The starting design is a 65-residue minibinder set against 2-amino-4-hydroxy-6-hydroxymethyldihydropteridine diphosphokinase, a folate-pathway enzyme from Kushneria. The structures and effects on binding described here all come from computation, and none is measured.

Target sequence: MAFVLFSLGSNAHRHQRIEAALTALHDAFGELLISRVFESHPVGFDSPCNFYNLVVGASCPWPVARLNQWCKQVERDNGRDHSAPKFSSRALDIDILCVDDLTGCVDGVSLPREEIAYNAFVLRPLAESFGDYRHPGTNKSYRELWETFDVDSQTLWPVTFDWQGQRISTNAPFQTATLTPARIR

Starting design: MKTVLQVLSEFSQRVRYGRGSKHYEKYREFLDYLYKKYVKPKKNSEESVKQMRKEFDEFMKKHPD

Predicted complex (target, then binder):
Amino acid sequence: MAFVLFSLGSNAHRHQRIEAALTALHDAFGELLISRVFESHPVGFDSPCNFYNLVVGASCPWPVARLNQWCKQVERDNGRDHSAPKFSSRALDIDILCVDDLTGCVDGVSLPREEIAYNAFVLRPLAESFGDYRHPGTNKSYRELWETFDVDSQTLWPVTFDWQGQRISTNAPFQTATLTPARIR
Amino acid sequence: MKTVLQVLSEFSQRVRYGRGSKHYEKYREFLDYLYKKYVKPKKNSEESVKQMRKEFDEFMKKHPD
Repeated sequence: MAFVLFSLGSNAHRHQRIEAALTALHDAFGELLISRVFESHPVGFDSPCNFYNLVVGASCPWPVARLNQWCKQVERDNGRDHSAPKFSSRALDIDILCVDDLTGCVDGVSLPREEIAYNAFVLRPLAESFGDYRHPGTNKSYRELWETFDVDSQTLWPVTFDWQGQRISTNAPFQTATLTPARIR
Repeated sequence: MKTVLQVLSEFSQRVRYGRGSKHYEKYREFLDYLYKKYVKPKKNSEESVKQMRKEFDEFMKKHPD
């Protein structure tokens, strides 16, 4: 049994696709810890498709290989794979950020995921809702990583999001204090 | 002047939109390489940014979808 942090993202039918991912995660792992949902514009790209992004924590009894295969299957079930050209709409991204404190290439998965260090759409949900958790390899908390991050280069904002009749995200401005993630039993 | 972090984030966004590509895993490996080469050691100079962009453009040209 390991604690896993996931990054979820979608830029097409975003609410529906994030709902589907949360439902799949809940069905597979039970209790979820869920950050707020953030919206962002693509940086350095002229396309108008904004993303929703969030981070989810769950306990997982599977080996990393099985977990990775499962993530890819959920992505396939929530995305179209016919004749998708480069820069086509991609319905759902599920990325494994870390598995406990594992470091290195485990079953073909690079852990912790390097994007934590350079993409605000990954780090801000972590810092806000999992701020006291420690990044593997650096032994810094996600709050500490965020405090030194160049936030002005990557604009994102929280949005209202409901799932299964519950408001799991509000659009209140970002606070420097760590928020408790939404807990869904 | 954009920093090496900002430049990597731009590349990461372009790769993100190409997630359906047969080359997606190679794109991700290449971004991790750029992070380790330029961003982790904080090589913030105009020369480094120009070199990062050159390496990225050459990589993408060699791996069309």

The binder's first helix supplies most of the interface. Its Leu5, Leu8 and Ser12 rest on the target's Tyr118, while its Arg16 and Tyr17 meet a group of target phenylalanines. In the following loop, binder Arg19 reaches the target's acidic Glu75, Asp93 and Asp95. The second helix lies against the target's Glu114, Ala117 and Tyr118. Each design below is compared with the parent sequence, meaning the best one found up to that point.

## Positions 8 and 16

What happens when the first helix takes L8F and R16K? The pair is expected to hurt binding. Phe8 rests on the target's Tyr118, as leucine does. Lys16 gains salt bridges to the target's Asp95 and Glu115, but gives up arginine's packing on Phe51 and Phe121 and its hydrogen bond to Asn53. The pose shifts, and the new charge pairs apparently fail to repay the losses.

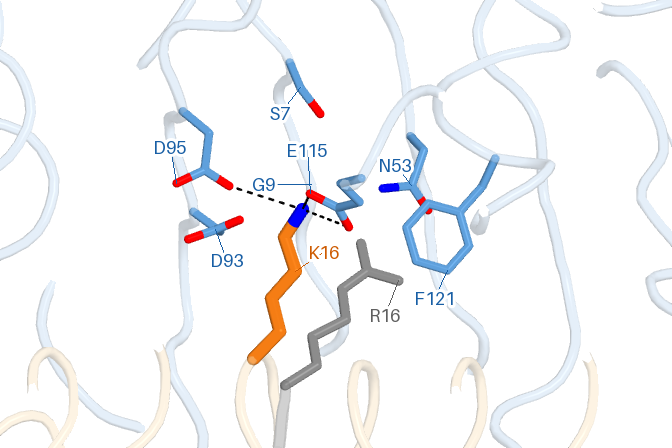
R16K is shown near target Asn53, Asp95, Glu115 and Phe121, with the old side chain gray, the new one orange and target residues blue. In every panel, a dashed line is a polar contact in that particular model; only those that persist from model to model count as bonds in the text.

## Positions 17 and 31

How does the design fare with Y17M and L31F, one in each helix? Predicted binding suffers. Met17 keeps tyrosine's packing on the target's Pro42, Phe45 and Phe51, but loses Phe87 and the hydrogen bond to the Cys49 backbone. Binder position 31 only grazes target Tyr118 either way, and binder Arg19 loses its salt bridge to target Glu75.

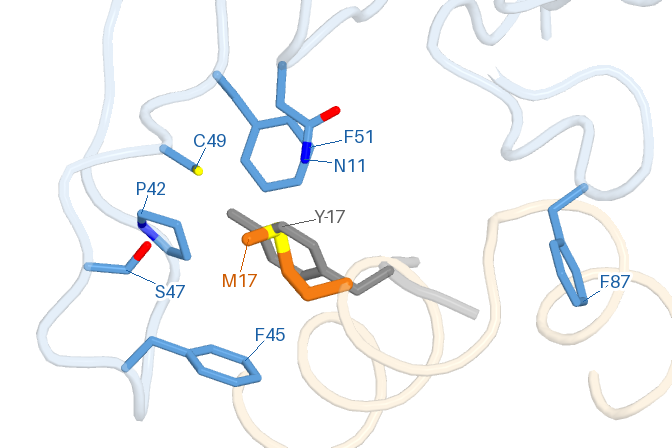
Y17M is shown with target Pro42, Phe45, Phe51 and Phe87.

## Positions 10 and 19

What follows from E10P in the first helix and R19H in the loop? These are expected to hurt badly, and no reliable bound structure emerges. Proline tends to disrupt helices, while histidine is shorter than arginine and usually uncharged, a poor match for the target's acids. Either could be responsible.

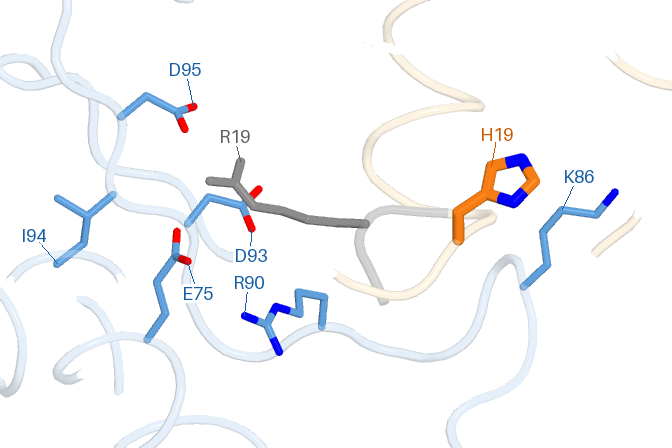
R19H, overlaid on the parent's pose, is shown with target Glu75, Asp93 and Asp95.

## Positions 16 and 31

What do two aromatic substitutions, R16Y and L31F, bring? They are expected to do great harm, leaving the binder's placement uncertain. Tyrosine might seem suited to the target's Phe51 and Phe121, but it lacks arginine's flexibility and charge in a pocket that also holds acids.

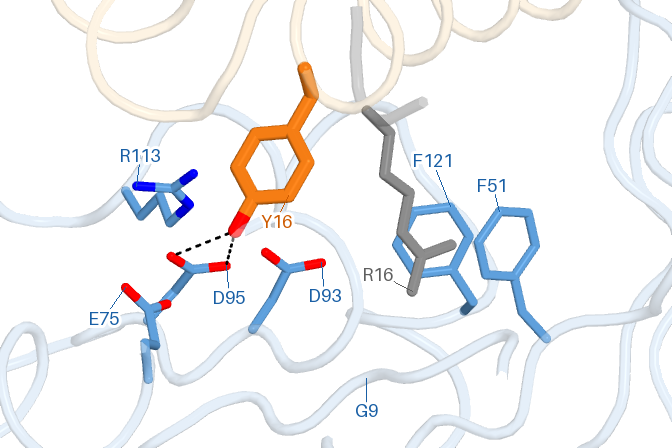
R16Y is shown with target Phe51, Asp93, Asp95 and Phe121.

## Positions 13 and 16

And with Q13W and R16F, a helical turn apart? A large loss of binding is predicted, with no trustworthy pose. Two bulky rings may crowd the space where the parent's Gln13 meets target Val43 and its Arg16 meets target Phe121.

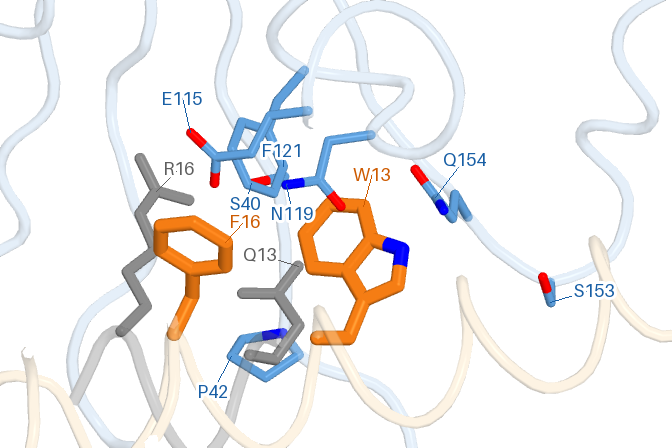
Q13W and R16F are shown with target Pro42, Glu115, Asn119 and Phe121.

## Positions 13 and 32

Where do Q13R and D32Q lead? Together they are expected to hurt. Arg13 keeps the target's Val43 and adds Phe121 and Gln154, but binder residues Gln6 and Glu10 lose their packing. Gln32 only brushes target Glu114, against which aspartate packs. A longer reach at one position may cost contacts nearby.

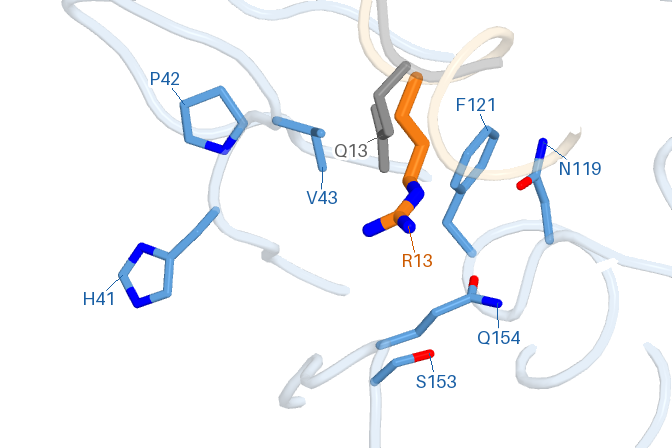
Q13R is shown with target Val43, Phe121 and Gln154.

## Positions 6 and 17

What is the effect of Q6Y with Y17V? Predicted binding stays about level. Tyr6 packs on the target's Ser153 as glutamine does, while Val17 retains only target Phe45 from tyrosine's many partners. Binder Gln13 picks up target Phe121. Tyr17 thus seems more replaceable than its contacts suggest.

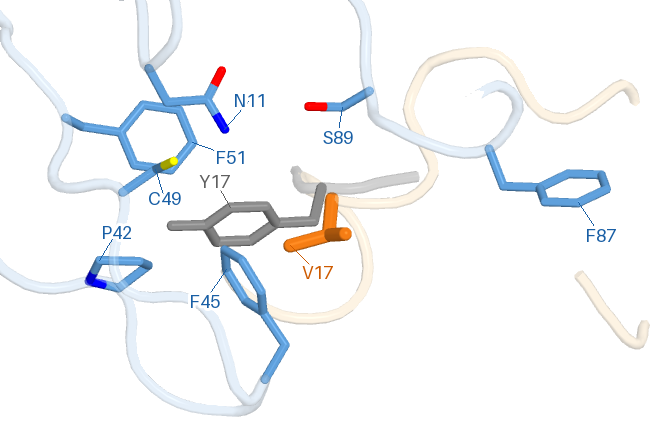
Y17V is shown with target Pro42, Phe45, Phe51 and Phe87.

## Positions 17 and 28

How do Y17E and R28K compare? They are expected to make little difference, so the parent sequence stays. In a shifted pose, Glu17 hydrogen-bonds to the target's backbone at Val43 and Gly44, and Lys28 forms a salt bridge with target Asp95. These gains may offset losses, including the hydrogen bond from binder Ser9 to target Asn119.

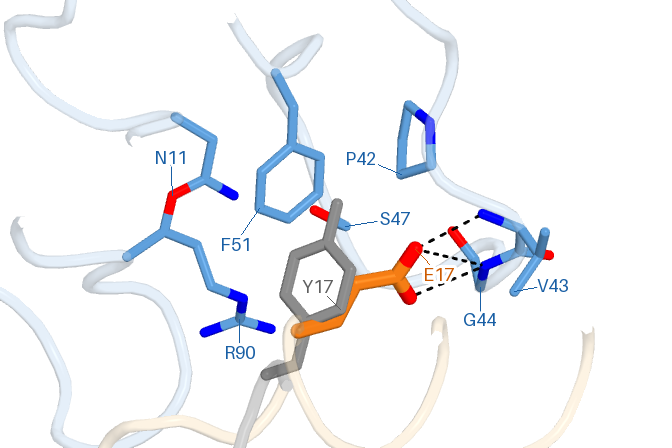
Y17E is shown with target Pro42, Val43, Gly44 and Phe51.

## Positions 19 and 35

What comes of R19N together with Y35H in the second helix? The pair is expected to hurt severely, and the complex cannot be modelled with confidence. Neutral asparagine cannot reproduce arginine's salt bridges, and histidine offers less surface to the target's Ala117 and Tyr118. Both are plausible causes.

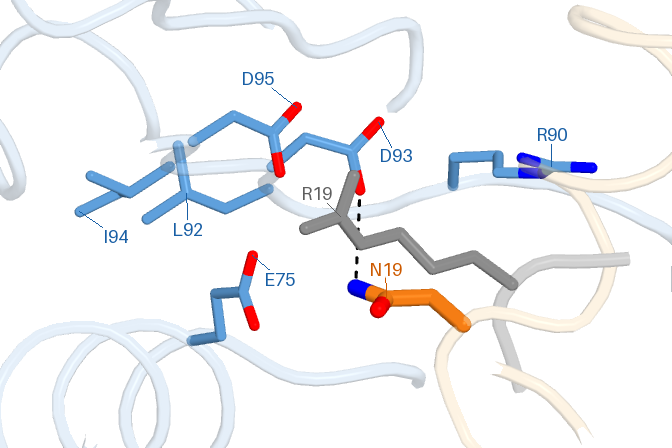
R19N is shown with target Glu75, Asp93 and Asp95.

## Positions 35 and 65

What about Y35W with D65A, at the binder's C-terminus? Predicted binding falls sharply. Trp35 keeps the target's Ala117 and Tyr118 and adds Glu114, while Ala65 loses aspartate's contact with target Lys86. Binder Tyr17 also lets go of target Cys49 and Phe87. These changes do not readily explain so large a drop.

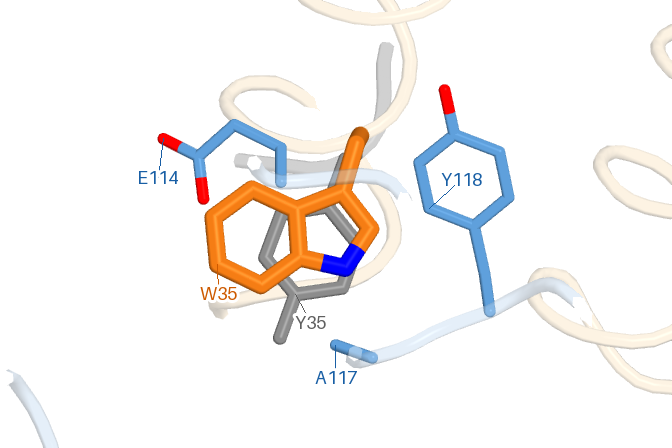
Y35W is shown with target Glu114, Ala117 and Tyr118.

## Positions 19 and 28

What happens when R19L and R28A replace two arginines? This is expected to hurt. Ala28 no longer sets a positive charge beside the target's Arg113, but Leu19 forfeits the salt bridges to target Glu75, Asp93 and Asp95 and merely skims Phe87. The pose shifts, and the lost charge pairing probably outweighs any relief from repulsion.

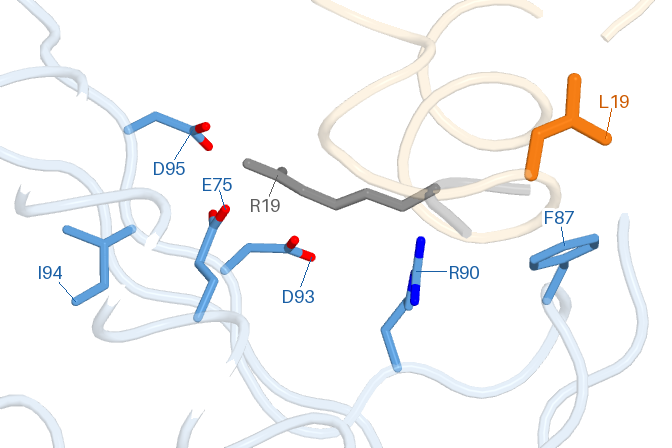
R19L is shown with target Glu75, Phe87, Asp93 and Asp95.

## Positions 5 and 32

What do L5K and D32R, one in each helix, achieve? They are expected to help, and this design becomes the parent sequence. Lys5 keeps leucine's contact with the target's Tyr118 and extends to Phe149, since a lysine's long carbon chain can pack on rings. Arg32 lies against target Glu114, replacing a like charge with an opposite one, though no salt bridge appears. Either substitution may contribute.

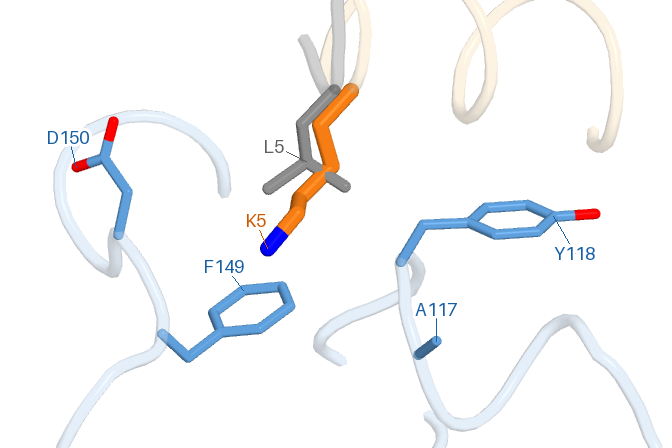
L5K is shown with target Ala117, Tyr118, Phe149 and Asp150.

## Positions 12 and 17

How does this parent respond to S12L and Y17Q? The pair is expected to hurt greatly and yields no dependable pose. Leucine is bulkier than Ser12 and cannot supply its side-chain hydrogen bond to target Asn119. Glutamine removes a ring that now packs on the target's Phe45, Phe51 and Arg90. Earlier tolerance at position 17 casts suspicion on Leu12, without settling the matter.

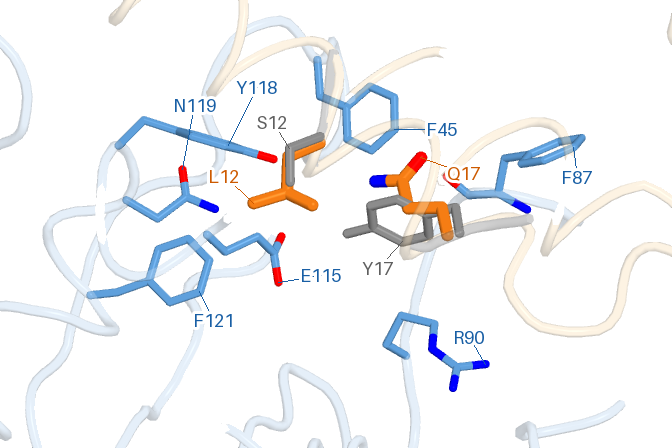
S12L and Y17Q, overlaid on the parent's pose, are shown with target Phe45, Arg90, Tyr118 and Asn119.

## Positions 17 and 19

What results from Y17R with R19H? Much weaker binding is predicted. The pose shifts, Arg17 touches only the target's Phe45, and His19 finds no lasting partner in place of arginine's salt bridges. A positive charge at position 17 evidently does not make up for the one removed from position 19.

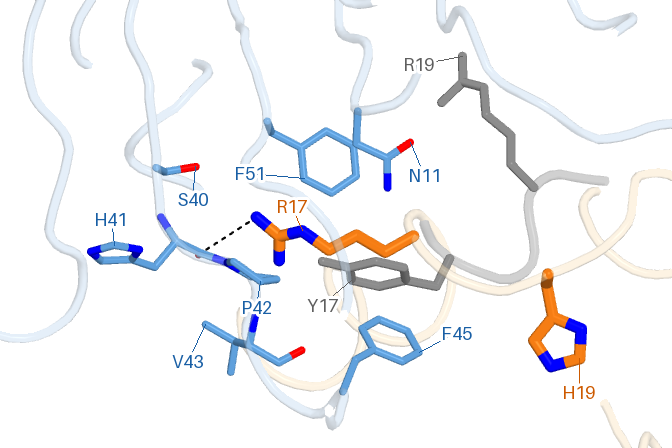
Y17R and R19H are shown near target Asn11, Phe45 and Phe51, with the parent overlaid on the new pose.

## Positions 13 and 24

What do Q13E and, in the second helix, Y24L do? They are expected to hurt considerably, with no convincing placement on the target. The parent's Gln13 hydrogen-bonds to the backbone of target Val43 and packs on Phe121. Glutamate loses the amide's ability to donate such a bond and puts a charge beside nonpolar groups. Binder Tyr24 scarcely meets the target, though it could support the binder's fold.

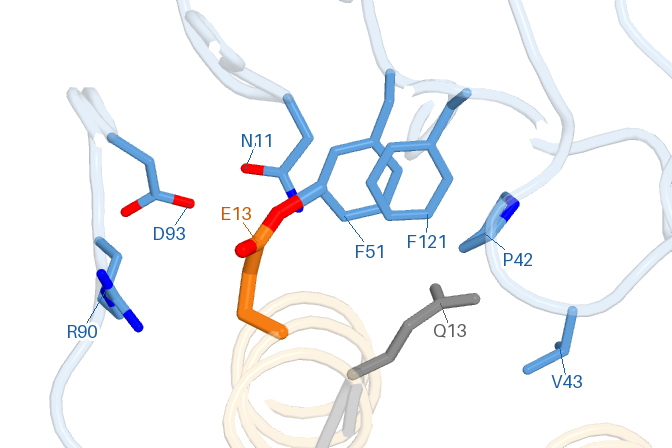
Q13E is shown with target Pro42, Val43 and Phe121.

## Positions 20 and 25

How does the design fare with G20D in the loop and E25P in the second helix? These are expected to help, and both pass into the parent sequence. Where glycine has no steady partner, Asp20 forms salt bridges with the target's Arg80 and Arg90. Position 25 stays off the target, while binder Arg28 gains a salt bridge to target Glu114. The new charge pairs are a likely explanation, but proline's share is unknown.

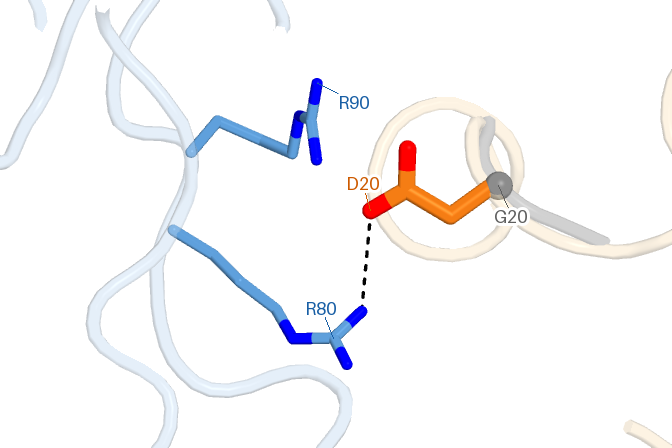
G20D is shown with target Arg80 and Arg90.

## Positions 5 and 32 revisited

What follows from K5G and R32D? The combination is expected to hurt. Gly5 loses the target's Phe149 and hardly reaches Tyr118, and glycine also tends to loosen helices. Asp32 restores a negative charge near target Glu114 and makes only faint contact. Both positions change together again, so their effects remain entangled.

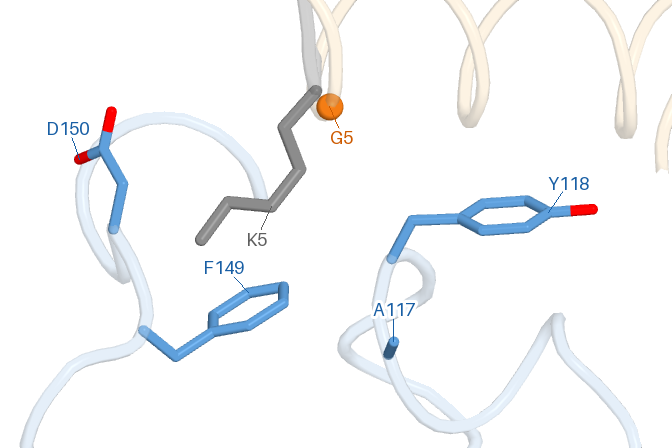
K5G is shown with target Tyr118 and Phe149.

## Positions 28 and 32

What is the effect of R28F and R32F in the second helix? They are expected to hurt heavily. Phe28 packs on the target's Glu115 and Phe32 on Glu114, but Arg28's salt bridge disappears, and binder Ser12, Arg16 and Tyr17 each lose a contact. Nonpolar rings seem poor partners for this acidic patch.

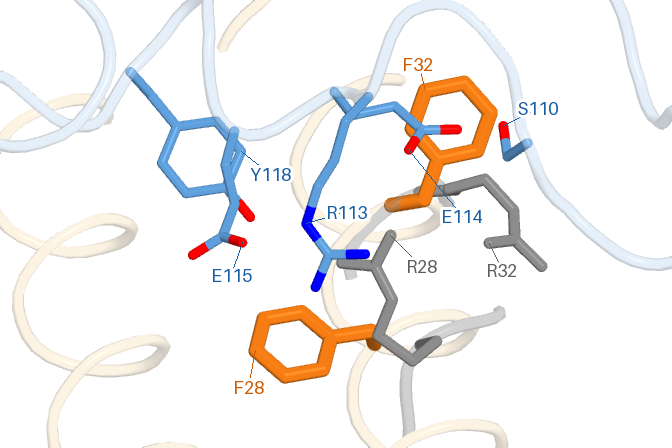
R28F and R32F are shown with target Arg113, Glu114 and Glu115.

## What the target wants

The best design carries L5K, G20D, E25P and D32R. Its predicted binding is far better than the starting design's, and its interface is modelled with confidence.

Final design: MKTVKQVLSEFSQRVRYGRDSKHYPKYREFLRYLYKKYVKPKKNSEESVKQMRKEFDEFMKKHPD

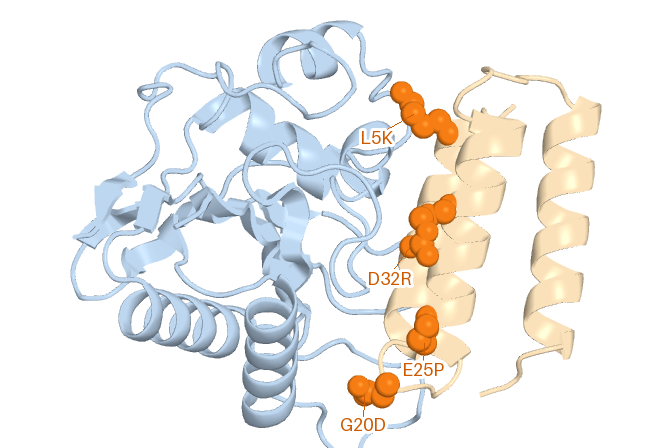
The final complex is shown with the target pale blue, the binder pale orange and the side chains that differ from the start as orange spheres.

The predictions favor matching the target's charges patch by patch, although paired substitutions make each position's role an inference. In the binder's loop, they favor Arg19 for the target's Glu75, Asp93 and Asp95, and Asp20 for its Arg80 and Arg90. On the second helix, positive side chains at 28 and 32 suit target Glu114.

Around the target's Tyr118, the favored binder residues are a long Lys5, a nonpolar Leu8, a small Ser12 that bonds to target Asn119, and Tyr35. Neutral Gln13 and flexible Arg16 suit the area around target Phe121. Binder position 17 is more forgiving, with valine or glutamate appearing in designs that hold level.

The predictions argue against replacing Arg16 or Arg19, adding large rings at 13, 28 or 32, and putting proline or glycine into the first helix. Extra contact alone is a poor guide, since several designs gain partners at one position and still lose predicted binding overall.